The target was a DUF2513 domain-containing protein.

Target sequence: MQSNIEKFDFYSAKVLAILLDNFPIKKDIYILKDIIKDSDATKEDVKFVYETIIALRDFDFISFNEEVKTLGFECFFGVRLTLKSLEILKSIPKTLQNNKTLGDKLRDSIKLADEEAIKQSISLAFSLANKFF

Starting antibody Fv, with VH and VL each numbered sequentially: VH: QVQLVQSGAEVKKPGSSVKVSCKASGGTVDRVIVSWVRQAPGQGLEYLGEVNMLAGDINYNKKFKGRVTITADKSTSTAYMELSSLRSEDTAVYYCARRKYSRKPEYHKNEYWGQGTMVTVSS VL: DVVMTQSPLSLPVTLGQPASISCRSSQSLVDDDGINNLNWFQQRPGQSPRRLIYKASNRSSGVPDRFSGSGSGTDFTLKISRVEAEDVGVYYCMQTEHLPLTFGQGTKLEIK

In silico complex, binder last:
């Protein structure tokens, strides 16, 4: 059973990775199509992801132009990383044998479905964000 | 103004497939949902599914258990609905309907319907 | 699936008199923002359906003001203040709060 914080970290990681791949071009994000990718998702699942994206905006990780709550097509228009989150994701972790940015690690961990690597990467991103405050 | 023009009537044998097109003249595919609804002779309306014309994501009515395939071609502003493994009870008029979505109220005031496509399934 | 139940199924009306059609849903149609996601459609003989009312009470473009919608939660009503000859047809409610989208059985309005 995954905790709310673990779910938040997971969906935050997916959102940030998508936006990093598209930066600086704004991206429209459709919750069911782009984030959950599960035809059996419940309204509660969709609401959780919706609130995750709102929280990322509130924490100044992302910006967007518009939010839409159309049943089955819930989405956000014009989504992009902030300068804060871009700087965090461009940073390079301390491993000498791996010159990958934190953003690269995040994308690789999602691609490999490596839950522990996802948690580590997003935890580090949030820790670094806290230092900027 | 937007007009929806559907492909012509079809007569099909049981077990075959039919693909109905719905082309919009005017407007864009931005924030457009196209829904598919059918009506058997003398019967009511039944939802088949719908597609986001730009993004391509789809909601299906599970009653049809994968017999319905809905697609979108945004370059031509055309939606398609394909129904496979046809049965006599699939004889109906098939409609497409188009609406926009947004937080802006004006997007909700208009909904457009195609003229309907009669599909007859007979031996 | 959400079941939509209309009453009556047949509605003969004298020209110029009011008409009222009831629609009841098996589940609440209220969303998180307090909006009732219930639509009304008219299908005149030989024609495609036409949406009259969206979100329970808002008239679509070009719909005469003699048509009005009301209700909340699970109980909804379409009213026609003065029935005209052009109002003959079948009326459907449809919910857009739960997937799959579902219609009522229809109410056939006819002139006595």
């Amino acid at each position: 059973m995954q905790s709310n914080i673990e779910k938040f970290d997971f969906y935050s990681a997916k959102v940030l990775a998508i936006l990093l791949d598209n930066f600086p071009i704004k991206k429209d994000i459709y919750i069911l199509k782009d984030i959950i990718k599960d035809s059996d998702a419940t309204k509660e699942d969709v609401k959780f992801v919706y609130e995750t994206i709102i929280a990322l905006r509130d924490f100044d990780f992302i910006s967007f132009n518009e939010e839409v709550k159309t049943l089955g097509f819930e989405c956000f228009f014009g989504v992009r990383l902030t300068l804060k989150s871009l700087e965090i994701l461009k940073s390079i972790p301390k491993t000498l044998q791996n010159n990958k940015t934190l953003g690269d690690k995040l994308r690789d961990s999602i691609k490999l479905a490596d839950e522990e690597a996802i948690k580590q990467s997003i935890s580090l991103a949030f820790s670094l964000a806290n230092k900027f405050f | 103004q937007v007009q929806l023009v559907q492909s012509g009537a079809e007569v099909k044998k049981p077990g075959s497939s039919v693909k109905v097109s719905c082309k919009a003249s005017g407007g864009t595919v931005d924030r457009v949902i196209v829904s598919w609804v059918r009506q058997a002779p003398g019967q009511g309306l039944e939802y088949l599914g719908e597609v986001n014309m730009l993004a391509g994501d789809i909601n299906y009515n599970k009653k049809f258990k994968g017999r319905v395939t809905i697609t979108a071609d945004k370059s031509t502003s055309t939606a398609y609905m394909e129904l496979s493994s046809l049965r006599s009870e699939d004889t109906a008029v098939y409609y497409c309907a188009r609406r926009k979505y947004s937080r802006k109220p004006e997007y909700h005031k208009n909904e457009y319907w195609g003229q309907g496509t009669m599909v007859t399934v007979s031996s | 699936d959400v079941v939509m139940t209309q009453s009556p199924l047949s509605l003969p009306v004298t020209l110029g008199q009011p008409a009222s059609i009831s629609c009841r849903s098996s589940q609440s149609l209220v969303d998180d923002d307090g909006i009732n996601n219930l639509n009304w459609f008219q299908q005149r003989p030989g024609q495609s359906p036409r949406r009259l009312i969206y979100k329970a009470s808002n008239r679509s473009s070009g719909v005469p003001d003699r048509f009005s919608g009301s209700g909340s939660g699970t109980d909804f009503t379409l009213k026609i203040s003065r029935v005209e000859a052009e109002d003959v047809g079948v009326y459907y409610c449809m919910q857009t709060e739960h997937l799959p989208l579902t219609f009522g059985q229809g109410t056939k309005l006819e002139i006595k």

All structures and effects on binding described here were computed by structure prediction, and none was measured in a laboratory.

## Step 1: VH positions 31 and 33

VH p.Arg31Lys and p.Ile33Val were modeled together and appeared to impair binding relative to the starting design. In CDR-H1, Arg31 had formed a salt bridge with target Glu66 and rested against target Phe77, while Ile33 lay against target Phe73. Although both substitutions were conservative, the variant could not be placed reliably on the target, and neither could be singled out as the cause.

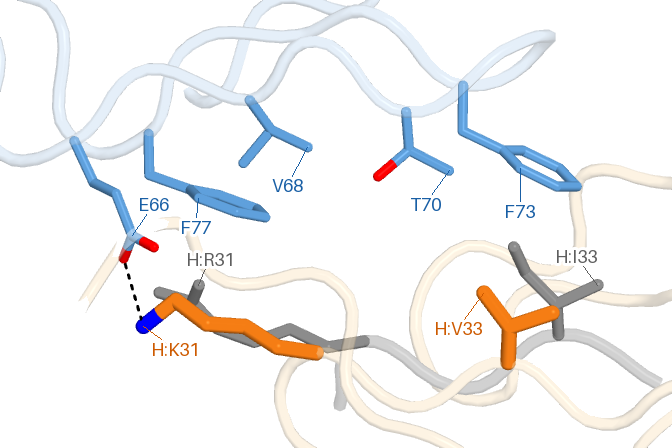
VH p.Arg31Lys and p.Ile33Val, with old side chains in gray, new ones in orange, and target residues including Glu66, Phe73 and Phe77 in blue. Only one of the repeated predictions is pictured each time, with dashes for its possible hydrogen bonds; the description keeps to bonds found in a majority of the models.

## Step 2: VH position 33 and VL position 96

Following VH p.Ile33Gln and VL p.Thr96Phe, the complex showed weaker predicted binding. A polar amide replaced the hydrophobic side chain beside target Phe73, and a bulky ring replaced a CDR-L3 threonine that had only grazed target Leu71. Either could have disturbed the fit, but no dependable arrangement of the complex emerged. The starting design remained the running best.

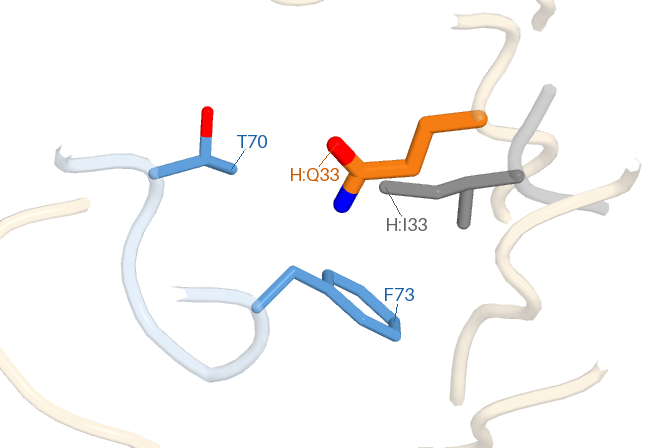
VH p.Ile33Gln with target Thr70 and Phe73.

## Step 3: VH position 103

VH p.Arg103Ser seemed to enhance predicted affinity greatly and was carried forward. In CDR-H3, arginine had made a backbone hydrogen bond to target Glu66 and lain along target Glu67, forming a salt bridge with it. Serine kept the backbone bond and exchanged the Glu67 contacts for further hydrogen bonding and packing with Glu66. A short hydroxyl side chain probably suited this edge of the target strand better than a long, flexible cation.

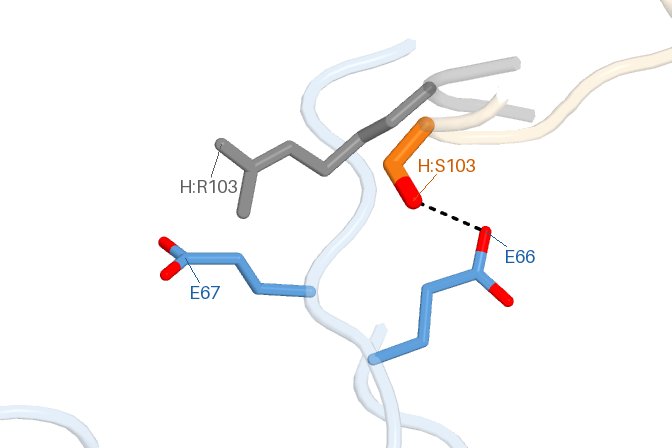
VH p.Arg103Ser with target Glu66 and Glu67.

## Step 4: VH position 31 and VL position 98

The variant carrying VH p.Arg31Val and VL p.His98Trp was predicted to bind far less strongly than the running best and was dropped. Valine lost the arginine's contacts with target Glu66 and Phe77, whereas tryptophan settled against target Lys43, which histidine had only brushed. Among other shifts, VH Tyr101 moved its hydrogen bond from target Tyr30 to the backbone of target Phe73. The lost salt bridge was a plausible cause, although the substitutions were not separated.

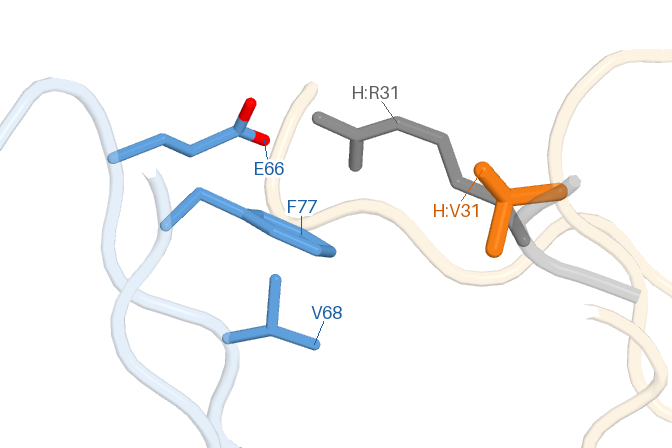
VH p.Arg31Val with target Glu66, Val68 and Phe77.

## Step 5: VH position 31

The VH p.Arg31Tyr form gripped the target far less tightly in the model, so arginine was retained. Tyrosine could in principle pack against target Phe77, but it had no positive charge to offer target Glu66, and no reliable binding geometry was obtained. This single substitution supported the inference that Arg31 mattered, in line with the paired variants containing lysine or valine.

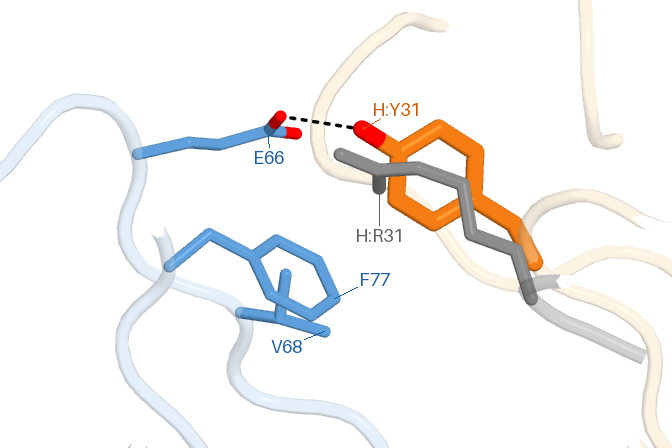
VH p.Arg31Tyr with target Glu66, Val68 and Phe77.

## Step 6: VL position 98

When VL p.His98Ile was modeled, it appeared to leave binding essentially unaffected and was not kept. Histidine had made glancing contact with target Lys43 and Leu71, and isoleucine only skimmed Leu71. This CDR-L3 position seemed too peripheral for the added hydrophobicity to count.

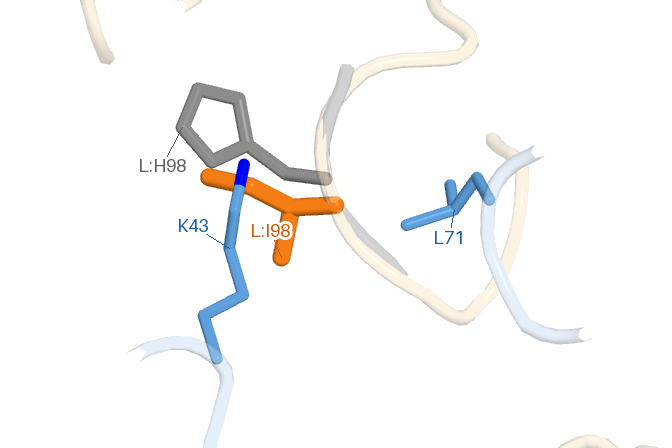
VL p.His98Ile with target Lys43 and Leu71.

## Step 7: VL position 99

After VL p.Leu99Tyr, predicted binding was about the same, and the running best stood. Leucine had packed against target Leu71. Tyrosine preserved that contact, reached target Gly72 and hydrogen-bonded to the Leu71 backbone. The additions brought no evident benefit, perhaps because the new bond merely replaced bonds to water.

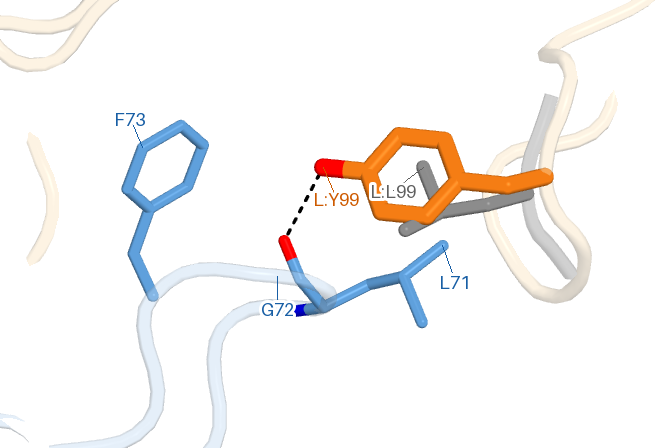
VL p.Leu99Tyr with target Leu71, Gly72 and Phe73.

## Step 8: VH position 102

VH p.Ser102Gly seemed to enhance computed affinity and joined Ser103 in the running best. Serine had hydrogen-bonded to target Glu66, whereas glycine only brushed target Glu66, Val68 and Thr70. Neighboring VH Tyr101 also lost packing against target Tyr30 and Cys75. The contacts did not explain the gain, though glycine may have allowed CDR-H3 a less strained conformation.

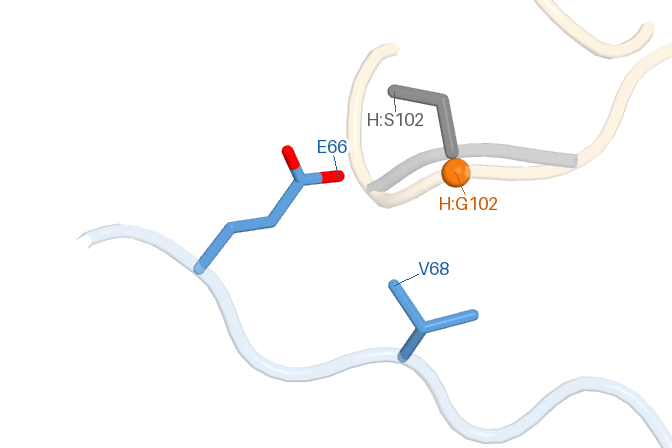
VH p.Ser102Gly with target Glu66 and Val68.

## Step 9: VH position 111

The VH p.Glu111Met variant was predicted to bind about as strongly as the running best and was set aside. Neither side chain made a lasting contact with the target, which probably explained why removing a negative charge from this part of CDR-H3 mattered little.

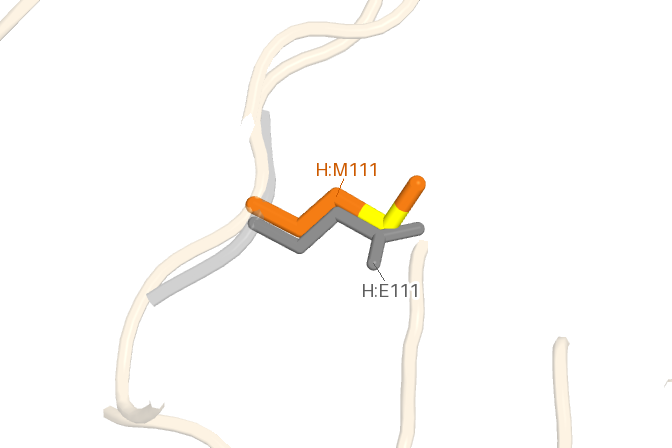
VH p.Glu111Met, with no target residue near enough to be drawn.

## Step 10: VH position 107

The VH p.Tyr107Lys form held the target less tightly in the prediction and was not adopted. Tyrosine had made only marginal contact with target Glu66, and lysine found no steady partner despite its complementary charge. So small a contact change hardly accounted for the loss; the ring may instead have helped support the shape of CDR-H3.

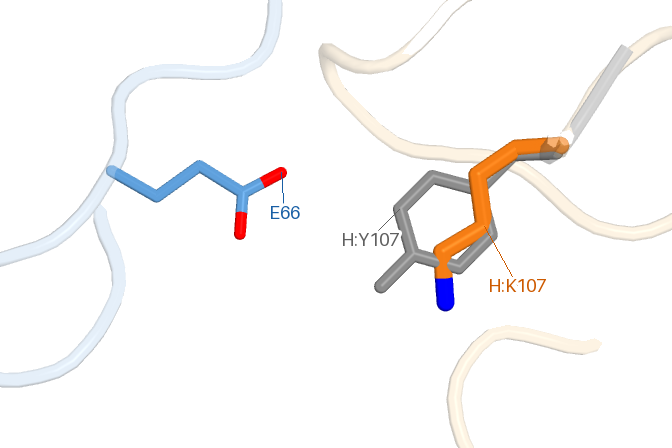
VH p.Tyr107Lys with target Glu66.

## Step 11: VH positions 101 and 103

Modeled as a pair, VH p.Tyr101Ile and p.Ser103Lys appeared to impair binding and were discarded. Isoleucine still lay against target Val68 and Thr70 but lacked the tyrosine's hydrogen bond to target Tyr30 and its contact with target Phe77. VH Asn52 engaged Tyr30 instead. Lysine kept the backbone bond and packing with target Glu66 but traded the serine's additional hydrogen bond for a salt bridge to target Glu67. As with arginine, that bridge accompanied weaker predicted binding, although here either substitution could have been responsible.

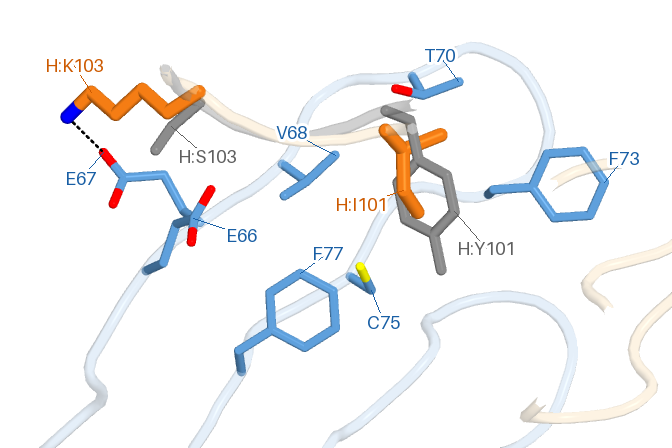
VH p.Tyr101Ile and p.Ser103Lys with target residues including Glu66, Glu67, Val68, Thr70 and Phe77.

## Step 12: VH position 100

Following VH p.Lys100Arg, the complex showed essentially unchanged computed binding, and lysine stayed. The exchange preserved the positive charge at a CDR-H3 position where neither residue consistently reached the target.

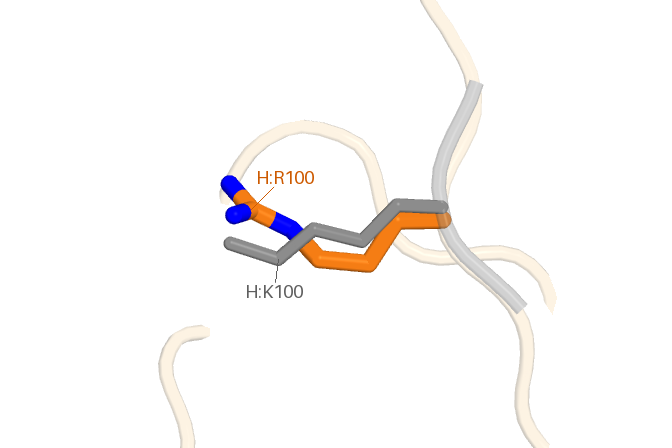
VH p.Lys100Arg, with no target residue within drawing range.

## Step 13: VH positions 54 and 57

Together, VH p.Leu54Ile and p.Asp57Ile seemed to raise predicted affinity, and both CDR-H2 substitutions entered the running best. Asp57 had rested against target Lys33 and Phe73, and isoleucine extended this packing to target Tyr30 and Leu32. Ile54 just grazed Tyr30, where leucine had made no stable contact.

Elsewhere, VH Asn59 gained a hydrogen bond to the backbone of target Leu71 while leaving target Gly72, and VH Tyr101 shifted its packing from target Val68 to Tyr30. A branched hydrocarbon at position 57 plausibly suited this largely nonpolar patch better than a carboxylate, but neither substitution was tested alone.

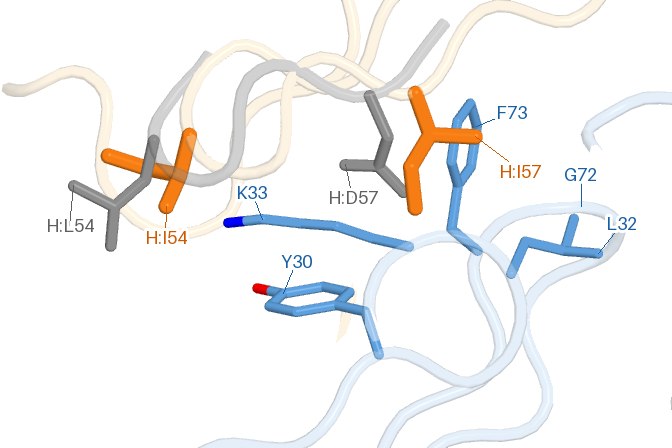
VH p.Asp57Ile and p.Leu54Ile with target Tyr30, Leu32, Lys33, Gly72 and Phe73.

## Step 14: VL positions 98 and 99

The variant with VL p.His98Asp and p.Leu99Tyr was computed to bind about as strongly as the running best and was not retained. Like histidine, aspartate stayed at the fringe of target Lys43 and Leu71, forming no salt bridge. Tyrosine again added contact with target Gly72 and a bond to the Leu71 backbone. Meanwhile, VH Asn59 lost its own bond to that backbone and its packing against target Phe73, so gains and losses may have canceled.

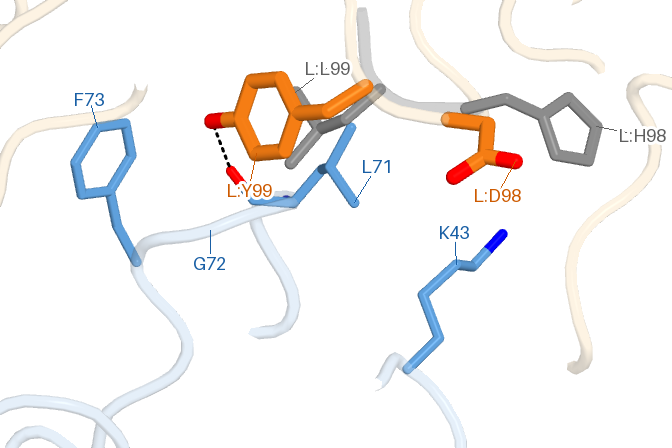
VL p.Leu99Tyr and p.His98Asp with target Lys43, Leu71, Gly72 and Phe73.

## Step 15: VL position 36

The VL p.Asn36Ser form gripped the target about as tightly in the model, leaving the running best in place. Neither residue at this CDR-L1 position engaged the target steadily. The hydrogen bond from VH Asn59 to the backbone of target Leu71 disappeared, suggesting that it contributed little by itself.

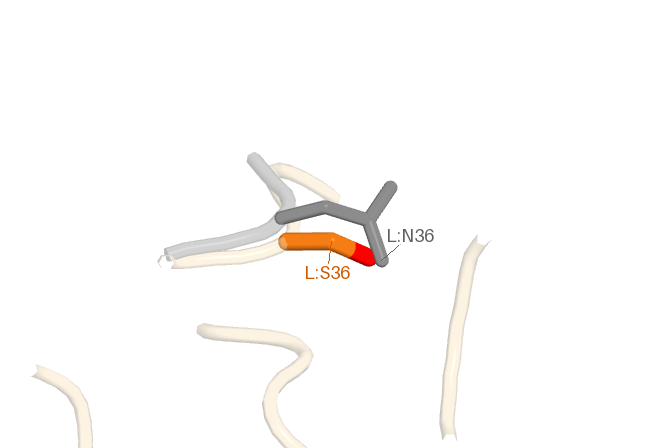
VL p.Asn36Ser, with no target residue close enough to be shown.

## Step 16: VH positions 102 and 107

VH p.Gly102His and p.Tyr107Lys were modeled jointly, appeared to impair binding severely, and were rejected. Histidine, like glycine, only skimmed target Glu66 and Val68, and lysine again lost the tyrosine's faint contact with Glu66. VH Asn59 let go of target Leu71 and Phe73, while VH Tyr101 regained target Val68. The loss exceeded that from p.Tyr107Lys alone, hinting that bulk at position 102 was unfavorable, although the running best had changed between those steps.

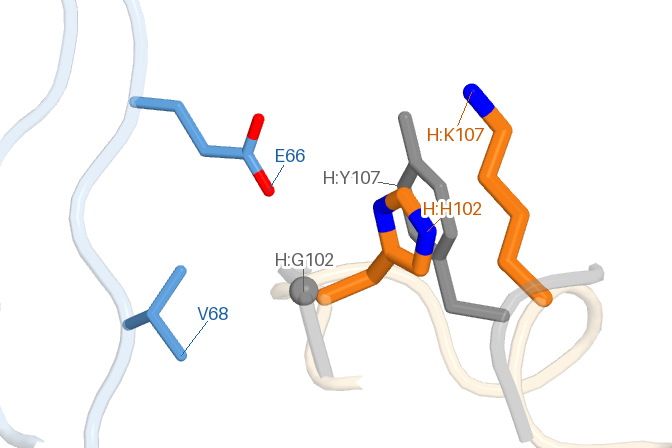
VH p.Gly102His and p.Tyr107Lys with target Glu66 and Val68.

## Step 17: VH position 58 and VL position 101

Following VH p.Ile58Arg and VL p.Leu101Ile, predicted binding was weaker, and neither was kept. Arginine lightly touched target Ser39 from a position that had made no steady contact, while the VL substitution removed a slight contact with target Leu71. VH Asn59 again lost its contacts with target Leu71 and Phe73, but this had also occurred without a net penalty in step 14. The contacts therefore left the result largely unexplained.

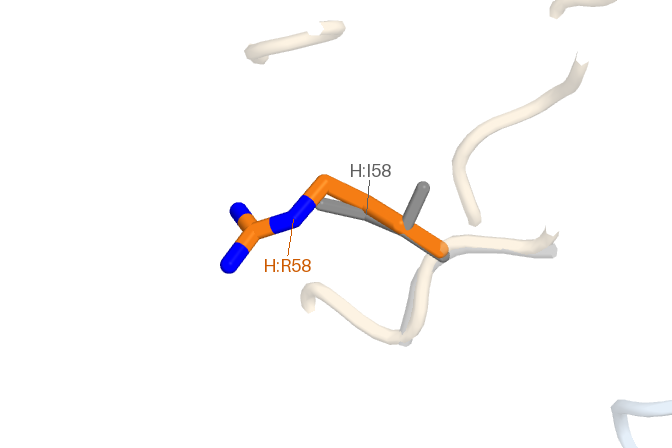
VH p.Ile58Arg, with no target residue near enough to be drawn.

## The final design and what the target favored

The overall best design emerged from step 13 and carried VH p.Leu54Ile, p.Asp57Ile, p.Ser102Gly and p.Arg103Ser, with VL unchanged. Its interface was modeled with confidence, and its predicted binding was far better than that of the starting design.

Final sequence: VH: QVQLVQSGAEVKKPGSSVKVSCKASGGTVDRVIVSWVRQAPGQGLEYLGEVNMIAGIINYNKKFKGRVTITADKSTSTAYMELSSLRSEDTAVYYCARRKYGSKPEYHKNEYWGQGTMVTVSS VL: DVVMTQSPLSLPVTLGQPASISCRSSQSLVDDDGINNLNWFQQRPGQSPRRLIYKASNRSSGVPDRFSGSGSGTDFTLKISRVEAEDVGVYYCMQTEHLPLTFGQGTKLEIK

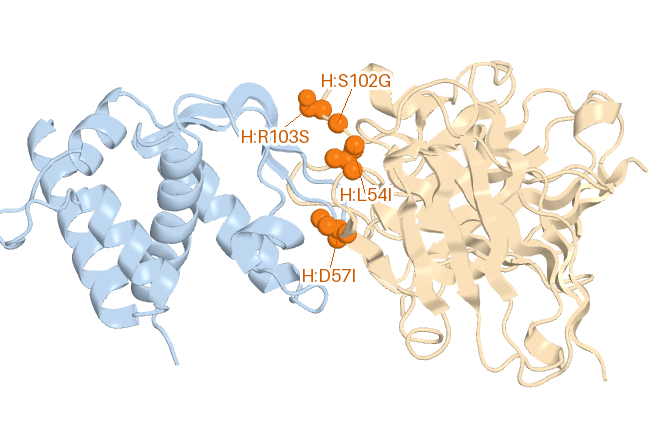
The whole final complex, with the target in pale blue, the binder in pale orange and the side chains that differ from the start as orange spheres.

Along the target strand bearing Glu66, the predictions favored arginine at VH 31, able both to pair with Glu66 and to lie against target Phe77. They also favored small residues in CDR-H3: glycine at VH 102 and a hydrogen-bonding serine at VH 103. VH Tyr101 supplied a ring and a hydroxyl for the surface formed by target Tyr30, Thr70 and Phe77.

Around target Phe73, the preferred design placed hydrophobic isoleucines at VH 33 and 57, the latter introduced alongside Ile54, with further packing from VH Glu50, Asn52 and Asn59. VL 99 covered target Leu71 about equally well as leucine or tyrosine. Acidic VL Asp32, Asp33 and Glu97 paired with target Lys47, Lys69 and Lys43, respectively, although these positions were never varied.

The predictions argued against replacing VH Arg31, placing a long cation at VH 103 or putting lysine at VH 107. On the weaker evidence of paired substitutions, they also discouraged altering VH Ile33 or Tyr101 and adding bulk at VH 102. An extra hydrogen bond or salt bridge did not by itself ensure better predicted binding.